# Fitting a minibinder to archaeal SBDS

A tryptophan presents its broad indole ring from a strand of SBDS, an archaeal ribosome assembly factor. Beside it lie a small loop and a helix carrying a proline, a tyrosine and two lysines. We edit a 91-residue minibinder against this site. All structures and effects on binding here come from computation, with no experiment behind them.

Target sequence: MSQRYTVARMTHEGEHFEILVKPEPALSYRLGKVASISEVLVTDTVFTDASKGTKPSEDKLRKAFGTTDSLKIASTILKRGVLQLTTEQRRQLIEDKRKQIISFVSRHCIDPKTSLPHPPLRIEQAMEQIRYSIDPFKGVEEQAREVIKLLRPILPVKMEQVSVAVRIPPEYAGKVYGTVKGFGAIKREEWRTDGSWFAVVEMPAGLYGPFLEKLGEMTRGNLESKLV

Starting binder: MSEEERERLERERLYREFRRYIRYFRRRIERLPDTEQSRELFEIYETFEKLGEEYLADDDVDNEFLKRRIKAMYRDLKELLEEVEESLDLD

Predicted complex (target, then binder):
């Protein structure tokens, strides 16, 4: 099994500064999903040439970064430098991000004509037409919003919030609460004297169908619902 | 302190708050004259007591749900009790 590491590189006034990192954790750190840089680094050493093991002087580190603290320097290189991904690593990261963007559009957008989400395959095909260049280092929501703008001429999409009123029998209310909070924000609630729970939940329009389906499963169909 | 320990301590606090409210309302309602209005109030009280006990005993019930339910129960029972008491004072 080949070693799973790569180089992150930054250049300052013609001088190269490199660190050895684990590719997947390095991307996660750059996206803010991993707080500990120690889980990203193969070693805490900063190199001028990692393949040869050549190290910069403390003077060069201070000139380029304002510090000689290797962990602070590594964080800077990870966040602002170039991550030397293999062709396969880059391809896989882009494909994973692409799937996440398609999922976001599917969950948060509807076809204005049907009020239903477009199938993921339809979104995928439309994305190929707009030729959007996926950046594996940018967030899913940020890129998905850009994609939605570019999709509109080819695939009618609408990002919209809806408010859904539900009434849940008392025996299910405690069980469904977490699920309801996961789909949207509870804007209003009350309990009837029989203990049934009434809630008005605001959510992305594309989640309305999945919301009702999930609650129907959890309550064995014993719920009432209405679009507000 | 772990998140699980924090959740368990919160559940214990909620249970004590619930029991305190239930005892308070039971004493007030039991002293009411036997009327249709007081019997209806007692039935609502018993429903809320039973459900509260069931929710608090169920580890799958979210503490945030319990907190909201107990607060609403207190408010609703207080309002209903006051309405019954006012109707009796008008006699």
């Amino acid at each position: 099994m080949s070693q799973r590491y790569t180089v992150a590189r930054m250049t300052h006034e013609g001088e190269h500064f490199e660190i050895l990192v684990k590719p997947e954790p390095a991307l996660s750190y750059r996206l803010g999903k991993v707080a500990s840089i120690s889980e990203v680094l193969v070693t805490d050493t900063v190199f001028t040439d990692a393949s040869k093991g050549t190290k910069p002087s403390e003077d060069k580190l201070r000139k380029a970064f304002g510090t000689t603290d290797s962990l602070k320097i590594a964080s800077t290189i990870l966040k602002r430098g170039v991550l030397q991904l293999t062709t396969e690593q880059r391809r896989q990261l882009i494909e994973d991000k692409r799937k996440q963007i398609i999922s976001f559009v599917s969950r948060h957008c509807i076809d204005p004509k049907t009020s239903l989400p477009h199938p993921p395959l339809r979104i995928e095909q439309a994305m190929e037409q707009i030729r959007y260049s996926i950046d594996p280092f940018k967030g899913v929501e940020e890129q998905a919003r850009e994609v939605i703008k570019l999709l509109r001429p080819i695939l009618p999409v609408k990002m919209e919030q809806v408010s859904v009123a539900v009434r849940i029998p008392p025996e299910y209310a405690g069980k469904v609460y977490g699920t309801v909070k996961g789909f949207g924000a509870i804007k209003r609630e009350e309990w009837r004297t029989d203990g049934s729970w009434f809630a008005v939940v605001e959510m992305p329009a594309g989640l309305y169908g999945p919301f009702l389906e999930k609650l129907g499963e959890m309550t064995r169909g014993n719920l009432e619902s209405k679009l507000v | 302190m772990s998140e699980e320990e924090r959740e368990r301590l919160e559940r214990e606090r909620l249970y004590r708050e619930f029991r305190r409210y239930i005892r308070y309302f039971r004493r007030r309602i039991e002293r009411l004259p036997d009327t249709e209005q007081s019997r209806e109030l007692f039935e609502i009280y018993e429903t809320f007591e039973k459900l509260g006990e069931e929710y608090l005993a169920d580890d799958d019930v979210d503490n945030e749900f319990l907190k909201r339910r107990i607060k609403a129960m207190y408010r609703d029972l207080k309002e209903l009790l006051e309405e019954v008491e006012e109707s009796l004072d008008l006699d």

The target's strands supply E189, W191, R192, G195 and W197, its loop T193 and D194, and its helix P170, A173, G174, K175, Y177, G178 and K181. The binder meets them with helix 2, helix 3 and the connecting loop. Edits always refer to the binder, and each candidate is built from, and compared with, the current lead, the best design so far.

## The binder's paired helices

The first candidate is I44T+F65L+R69F. In the starting design, I44 rests on target T193, F65 spans A173, G174, Y177 and W191, and R69 lies against W191. The combination is predicted to bind worse. T44 and F69 keep their partners, but L65 no longer reaches A173 or G174, and binder L51 and Y55 lose hold of P170. The smaller side chain at 65 may underfill its space, though no single edit can be blamed.

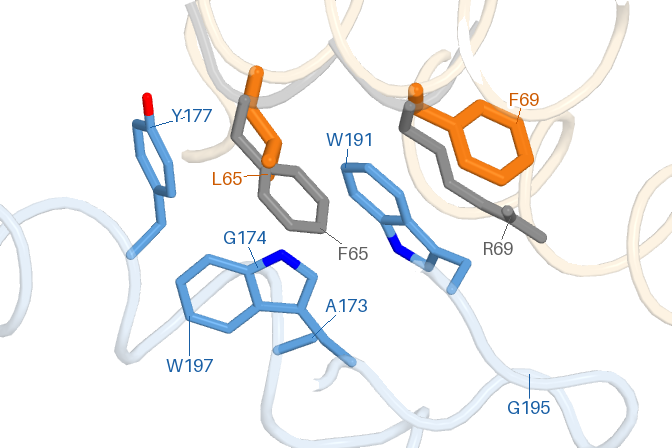
F65L and R69F near target A173, G174, Y177 and W191, with old side chains in gray, new ones in orange and target residues in blue. Throughout, dashed lines are the polar contacts of just the one model drawn; the text goes by what most predictions agree on, which may be fewer bonds.

T47R+L51I alters helix 2, where T47 touches target D194 and L51 touches P170 and G195. The calculation favors this pair, and it becomes the current lead. R47 stays against D194 and adds a hydrogen bond to the T193 backbone, while I51 sits on P170, joined by binder Y55. Arginine's reach and isoleucine's branched shape could each contribute.

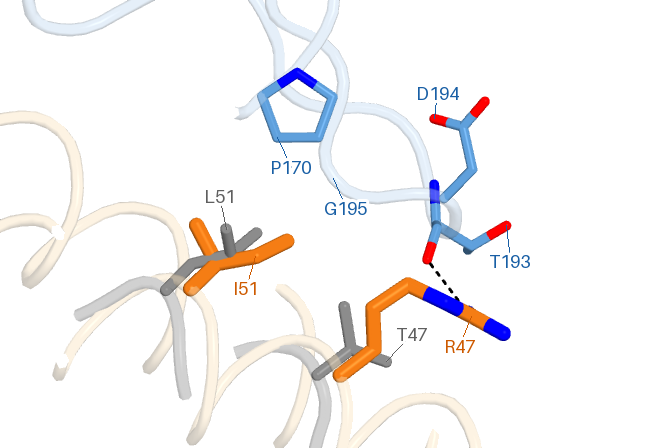
T47R and L51I beside target P170, T193, D194 and G195.

On helix 3, we try E64D+K67R+D76L. E64 hydrogen-bonds to target Y177 and forms a salt bridge with K181, K67 has no lasting contact, and D76 grazes W191. Predicted binding is essentially unchanged, so the current lead stays. D64 preserves the polar links, R67 remains unengaged, and L76 only brushes W191 and T193. Binder F48 and I51 gain contact with W191 as F65 and A72 lose it, perhaps an even trade.

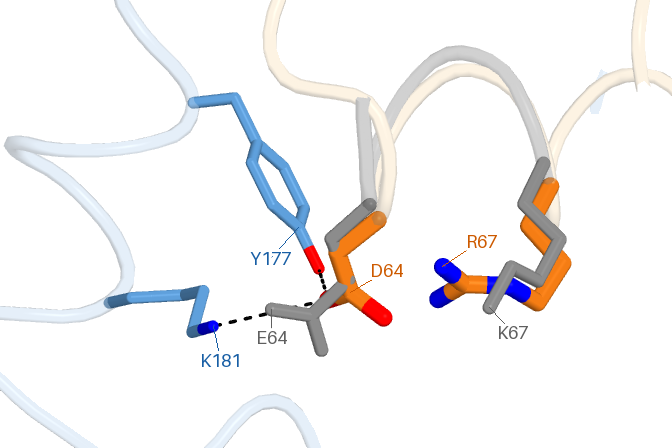
E64D and K67R, shown with target Y177 and K181.

R47I+I51F+V61I replaces the arginine bonded to target T193, the isoleucine on P170 and the loop valine on G174. This candidate is expected to hurt binding badly. No reliable bound arrangement emerges, so there are no new contacts to read. Isoleucine cannot make arginine's side-chain hydrogen bond, and phenylalanine may crowd P170, but both explanations are conjecture.

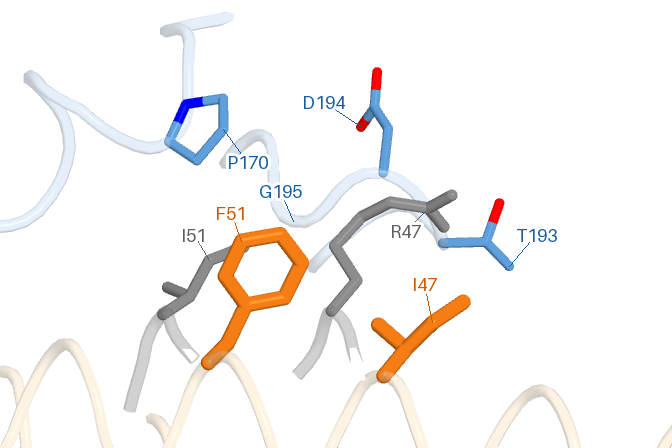
R47I and I51F with target P170, T193, D194 and G195.

## The connecting loop and the faces beside it

D62M changes a loop aspartate that lies against target Y177. It is predicted to be advantageous and is carried into the current lead. M62 touches the same tyrosine, so the gain probably lies in the quality of the contact: a flexible, nonpolar chain can cover an aromatic ring without the cost of stripping water from a carboxylate.

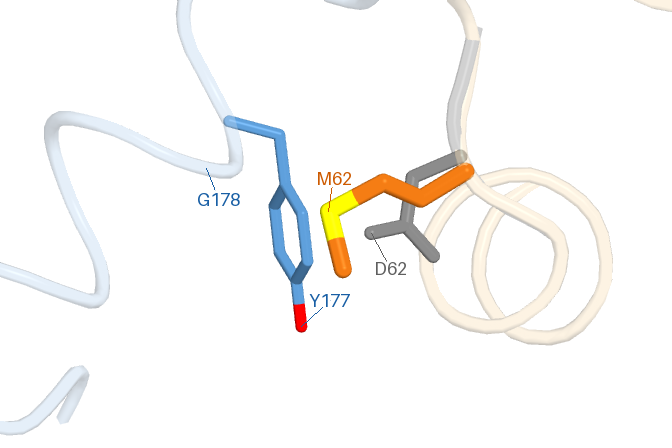
D62M next to target Y177 and G178.

Next comes R69F+D76L+D91N. R69 lies on target W191, D76 skims it, and D91, at the binder's C-terminus, makes no steady contact. The candidate is predicted to bind better, and all three edits are kept. F69 packs against W191, L76 settles on T193, and binder F48 and R68 also gain contact with W191. A more nonpolar surround for the indole is a plausible cause, although the edits are not tested separately. R69F and D76L each appeared earlier in a candidate that was not kept, so a group's result need not apply to each member.

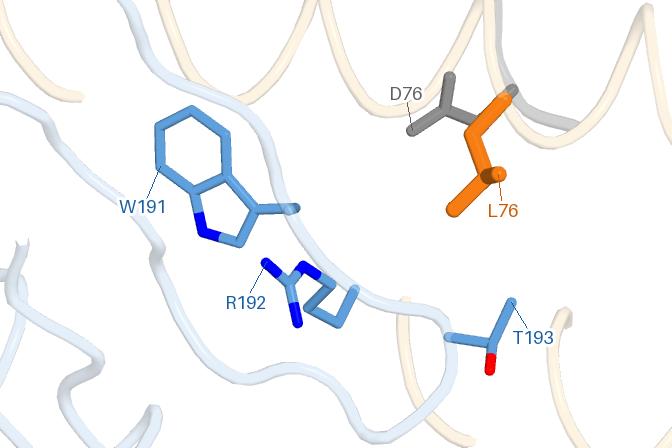
D76L beside target W191, R192 and T193.

I51N swaps the helix 2 isoleucine, now covering target P170 and G195, for a polar residue of similar size. The calculation strongly disfavors it, and no longer places the binder with confidence. An amide pressed against this largely nonpolar patch would probably give up water without finding hydrogen-bond partners.

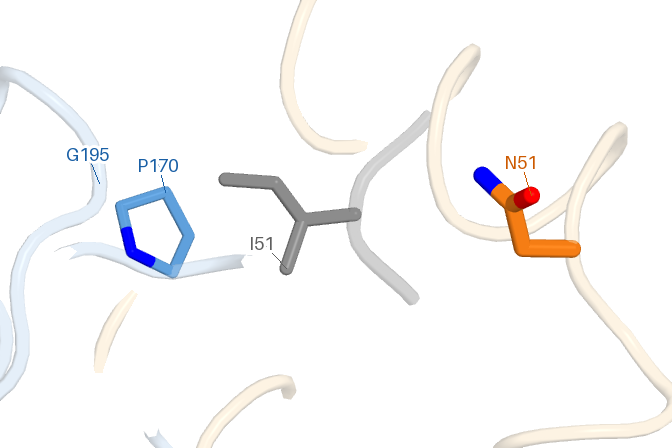
I51N near target P170 and G195, with the variant laid onto the earlier design's pose.

In D60L+F69M, the outgoing D60 only grazes target G174, while F69 lies on W191. The pair is predicted to be very damaging. M69 still touches W191, but L60 finds no steady partner. The binder's loop loses both the D58 salt bridge to K175 and the V61 contact with G174, and F65 leaves W197. A disturbed loop, the loss of a ring against the indole, or both could be responsible.

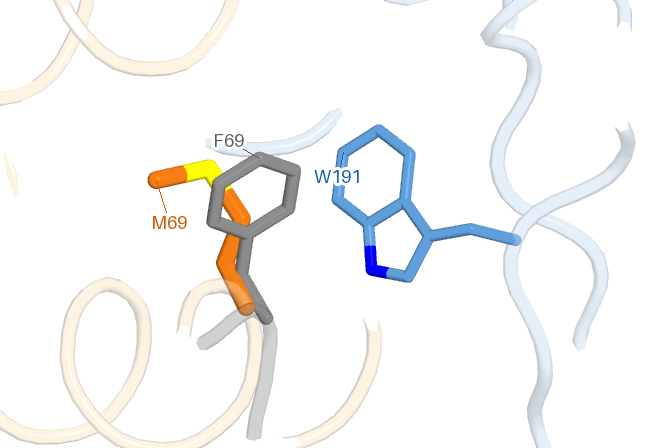
F69M against target W191.

## Helix 2, from T193 to P170

I44T+Y55M edits both ends of this stretch. I44 touches target T193, and Y55 packs against P170 and hydrogen-bonds to its backbone. The edits are predicted to be tolerated, without enough gain to replace the current lead. T44 keeps its contact, whereas M55 leaves P170 and barely reaches G174. The tyrosine's hydrogen bond may be worth less than it appears.

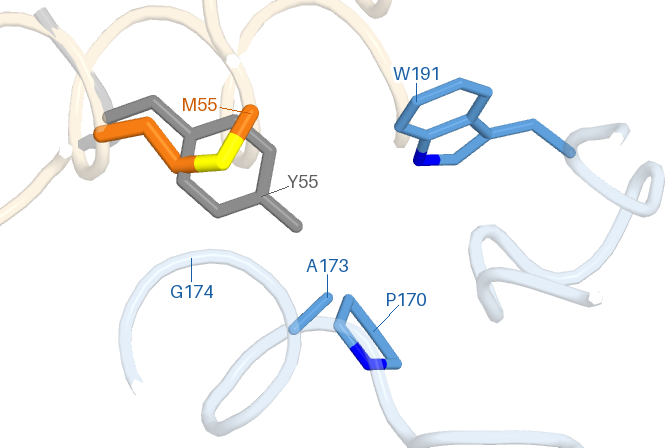
Y55M among target P170, A173, G174 and W191.

Y55I alone removes the same ring and hydrogen bond from target P170. The calculation registers little difference, and the current lead stands. I55 has no steady contact with the target, which suggests that this position contributes little overall. A hydrogen bond can be nearly neutral when water offers an equally good partner.

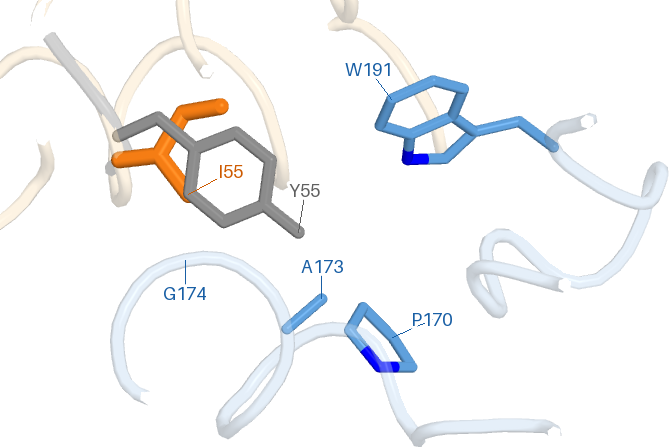
Y55I, shown with target P170, A173, G174 and W191.

R47K+Y55I repeats that edit and also replaces the arginine that touches target D194 and bonds to the T193 backbone. Binding is expected to stay about the same, and neither edit is kept. K47 remains against D194 without the hydrogen bond. A long, positively charged side chain near that aspartate may therefore be sufficient.

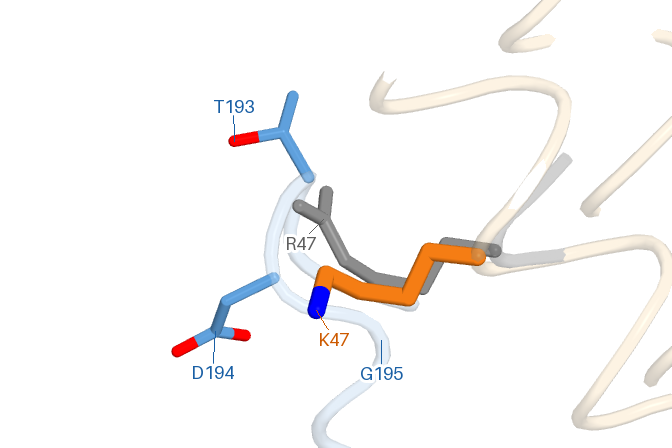
R47K beside target T193, D194 and G195.

With I44V+F48M+Y55F, we change the isoleucine on target T193, the phenylalanine spanning W191, T193 and G195, and the tyrosine on P170. This set is disfavored by the calculation. V44 holds its contact and F55 shifts to W191, but M48 only skims R192, T193 and G195. The binder's D58–K175, V61–G174 and R68–W191 contacts also disappear. Since positions 44 and 55 have accepted other edits, F48M is the main suspect, though it is never tested alone.

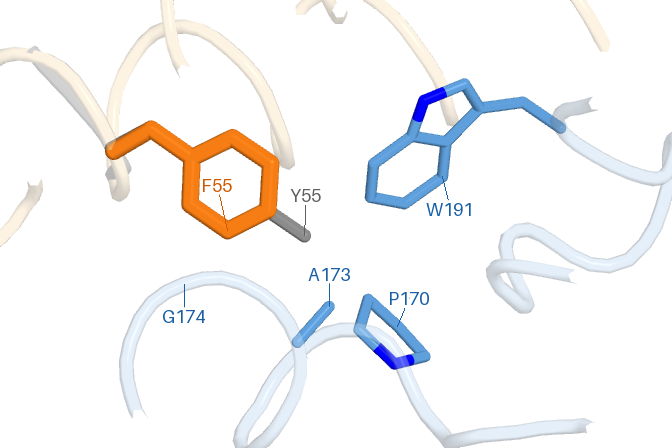
Y55F near target P170, A173, G174 and W191, with the old binder laid onto the new pose.

## Around W191 and Y177

F65I replaces the helix 3 ring that reaches target A173, G174, Y177, W191 and W197. The edit is expected to hurt. I65 retains only Y177 and W191, while binder M62 slips off Y177 and Y55 loses its packing against P170. Leucine showed the same shortened reach, so a broad ring seems needed to bridge the target's helix and strands.

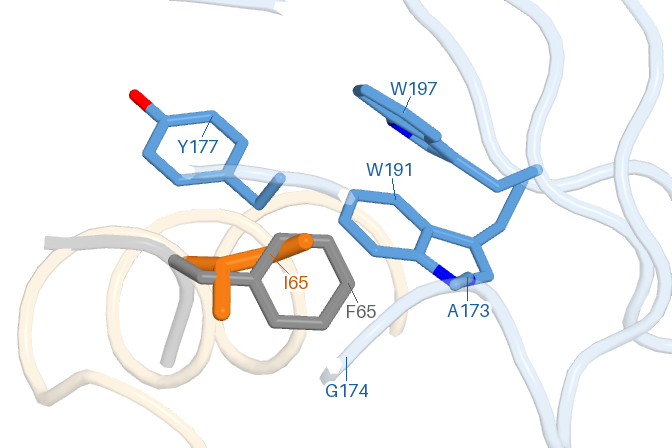
F65I amid target A173, G174, Y177, W191 and W197.

F69E puts a carboxylate in place of the ring lying on target W191. This candidate is predicted to bind far worse. E69 still touches W191 and even hydrogen-bonds to it, but binder R68 loses its contact with the indole. The new bond apparently cannot repay the loss of aromatic packing and the cost of partly burying a negative charge.

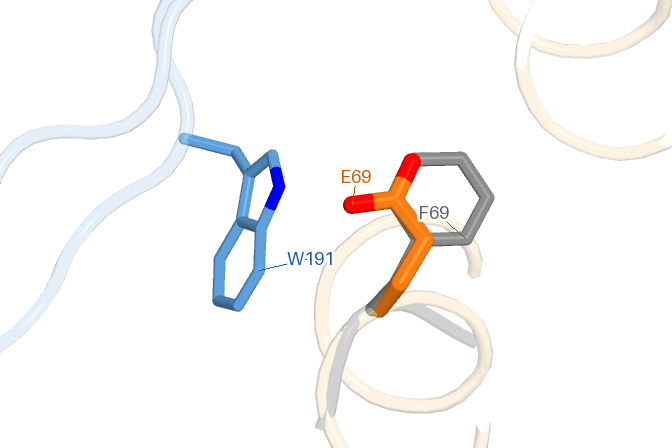
F69E next to target W191.

I44R+I51G+L76R replaces I44 and L76, both on target T193, and I51, on P170 and G195. The combination is predicted to be damaging. R44 gains hydrogen bonds to the W191 and R192 backbone, but G51 and R76 make no steady contact, and binder F48 comes away from W191, T193 and G195. Lost nonpolar packing likely outweighs the new bonds. The binder still docks with glycine at 51, hinting that asparagine there did more than leave a gap.

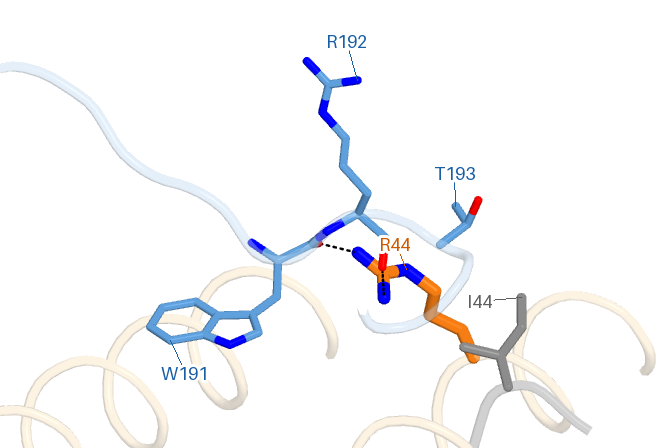
I44R beside target W191, R192 and T193.

M62I+L80P changes the loop methionine on target Y177 and a helix 3 leucine that just brushes T193. The calculation has no clear preference, so the current lead is retained. I62 still covers Y177, consistent with a general liking for nonpolar side chains there, and P80 makes no steady contact. Binder D60 gains a salt bridge to K175 while R68 loses packing against E189. Proline usually strains a helix, and the contacts do not explain why it passes here.

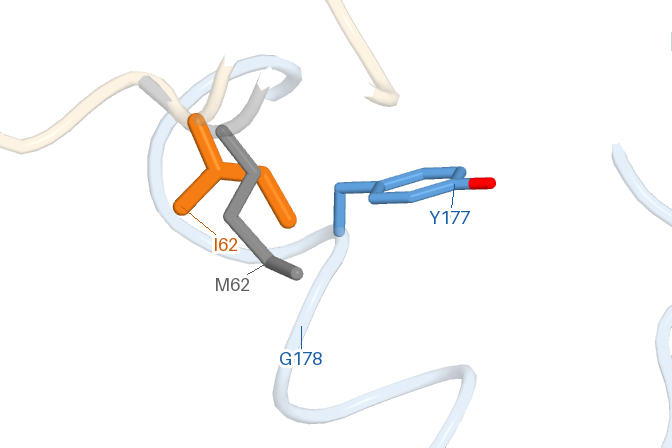
M62I near target Y177 and G178.

## The whole interface

The best design carries T47R+L51I+D62M+R69F+D76L+D91N. It is predicted to bind far better than the starting design, with a confidently modelled interface.

Final binder: MSEEERERLERERLYREFRRYIRYFRRRIERLPDTEQSRELFEIYERFEKIGEEYLADDDVMNEFLKRFIKAMYRLLKELLEEVEESLDLN

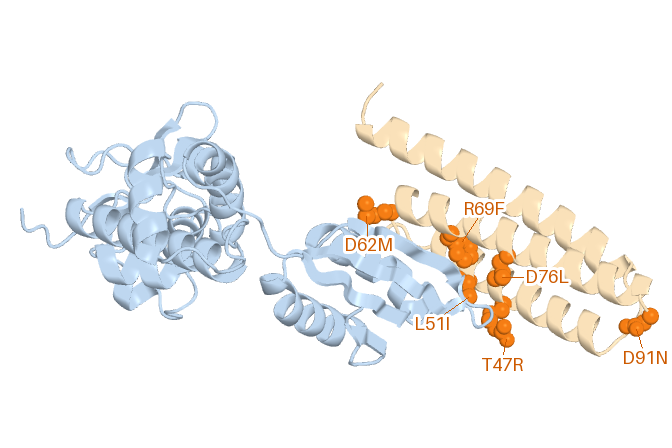
The final complex, with the target in pale blue, the binder in pale orange and side chains that differ from the start as orange spheres.

The predictions favor a nonpolar, aromatic surround for target W191, built from binder F48, F65 and F69, with A72 alongside. F65 also bridges to the target's helix, and its support and that of F69 come from single edits. Binder position 51 suits a medium-sized aliphatic side chain over P170 and G195, and position 62 suits methionine or probably isoleucine against Y177. L76 on T193 belongs to a favored combination, though its own share is unknown.

Around this core, the favored design places charges near opposite charges on the target: arginine at 47 beside D194, where lysine also serves, D58 with K175, an acidic residue at 64 with K181, and R68 with E189. Position 55 is permissive, and position 44 accepts threonine.

The predictions argue against a polar amide at 51, a negative charge at 69 and smaller aliphatic replacements at 65. With less certainty, they also discourage a bulky ring at 51, methionine at 48 or 69, and leucine at 60. At this site, they favor keeping the nonpolar packing intact over trading it for extra hydrogen bonds.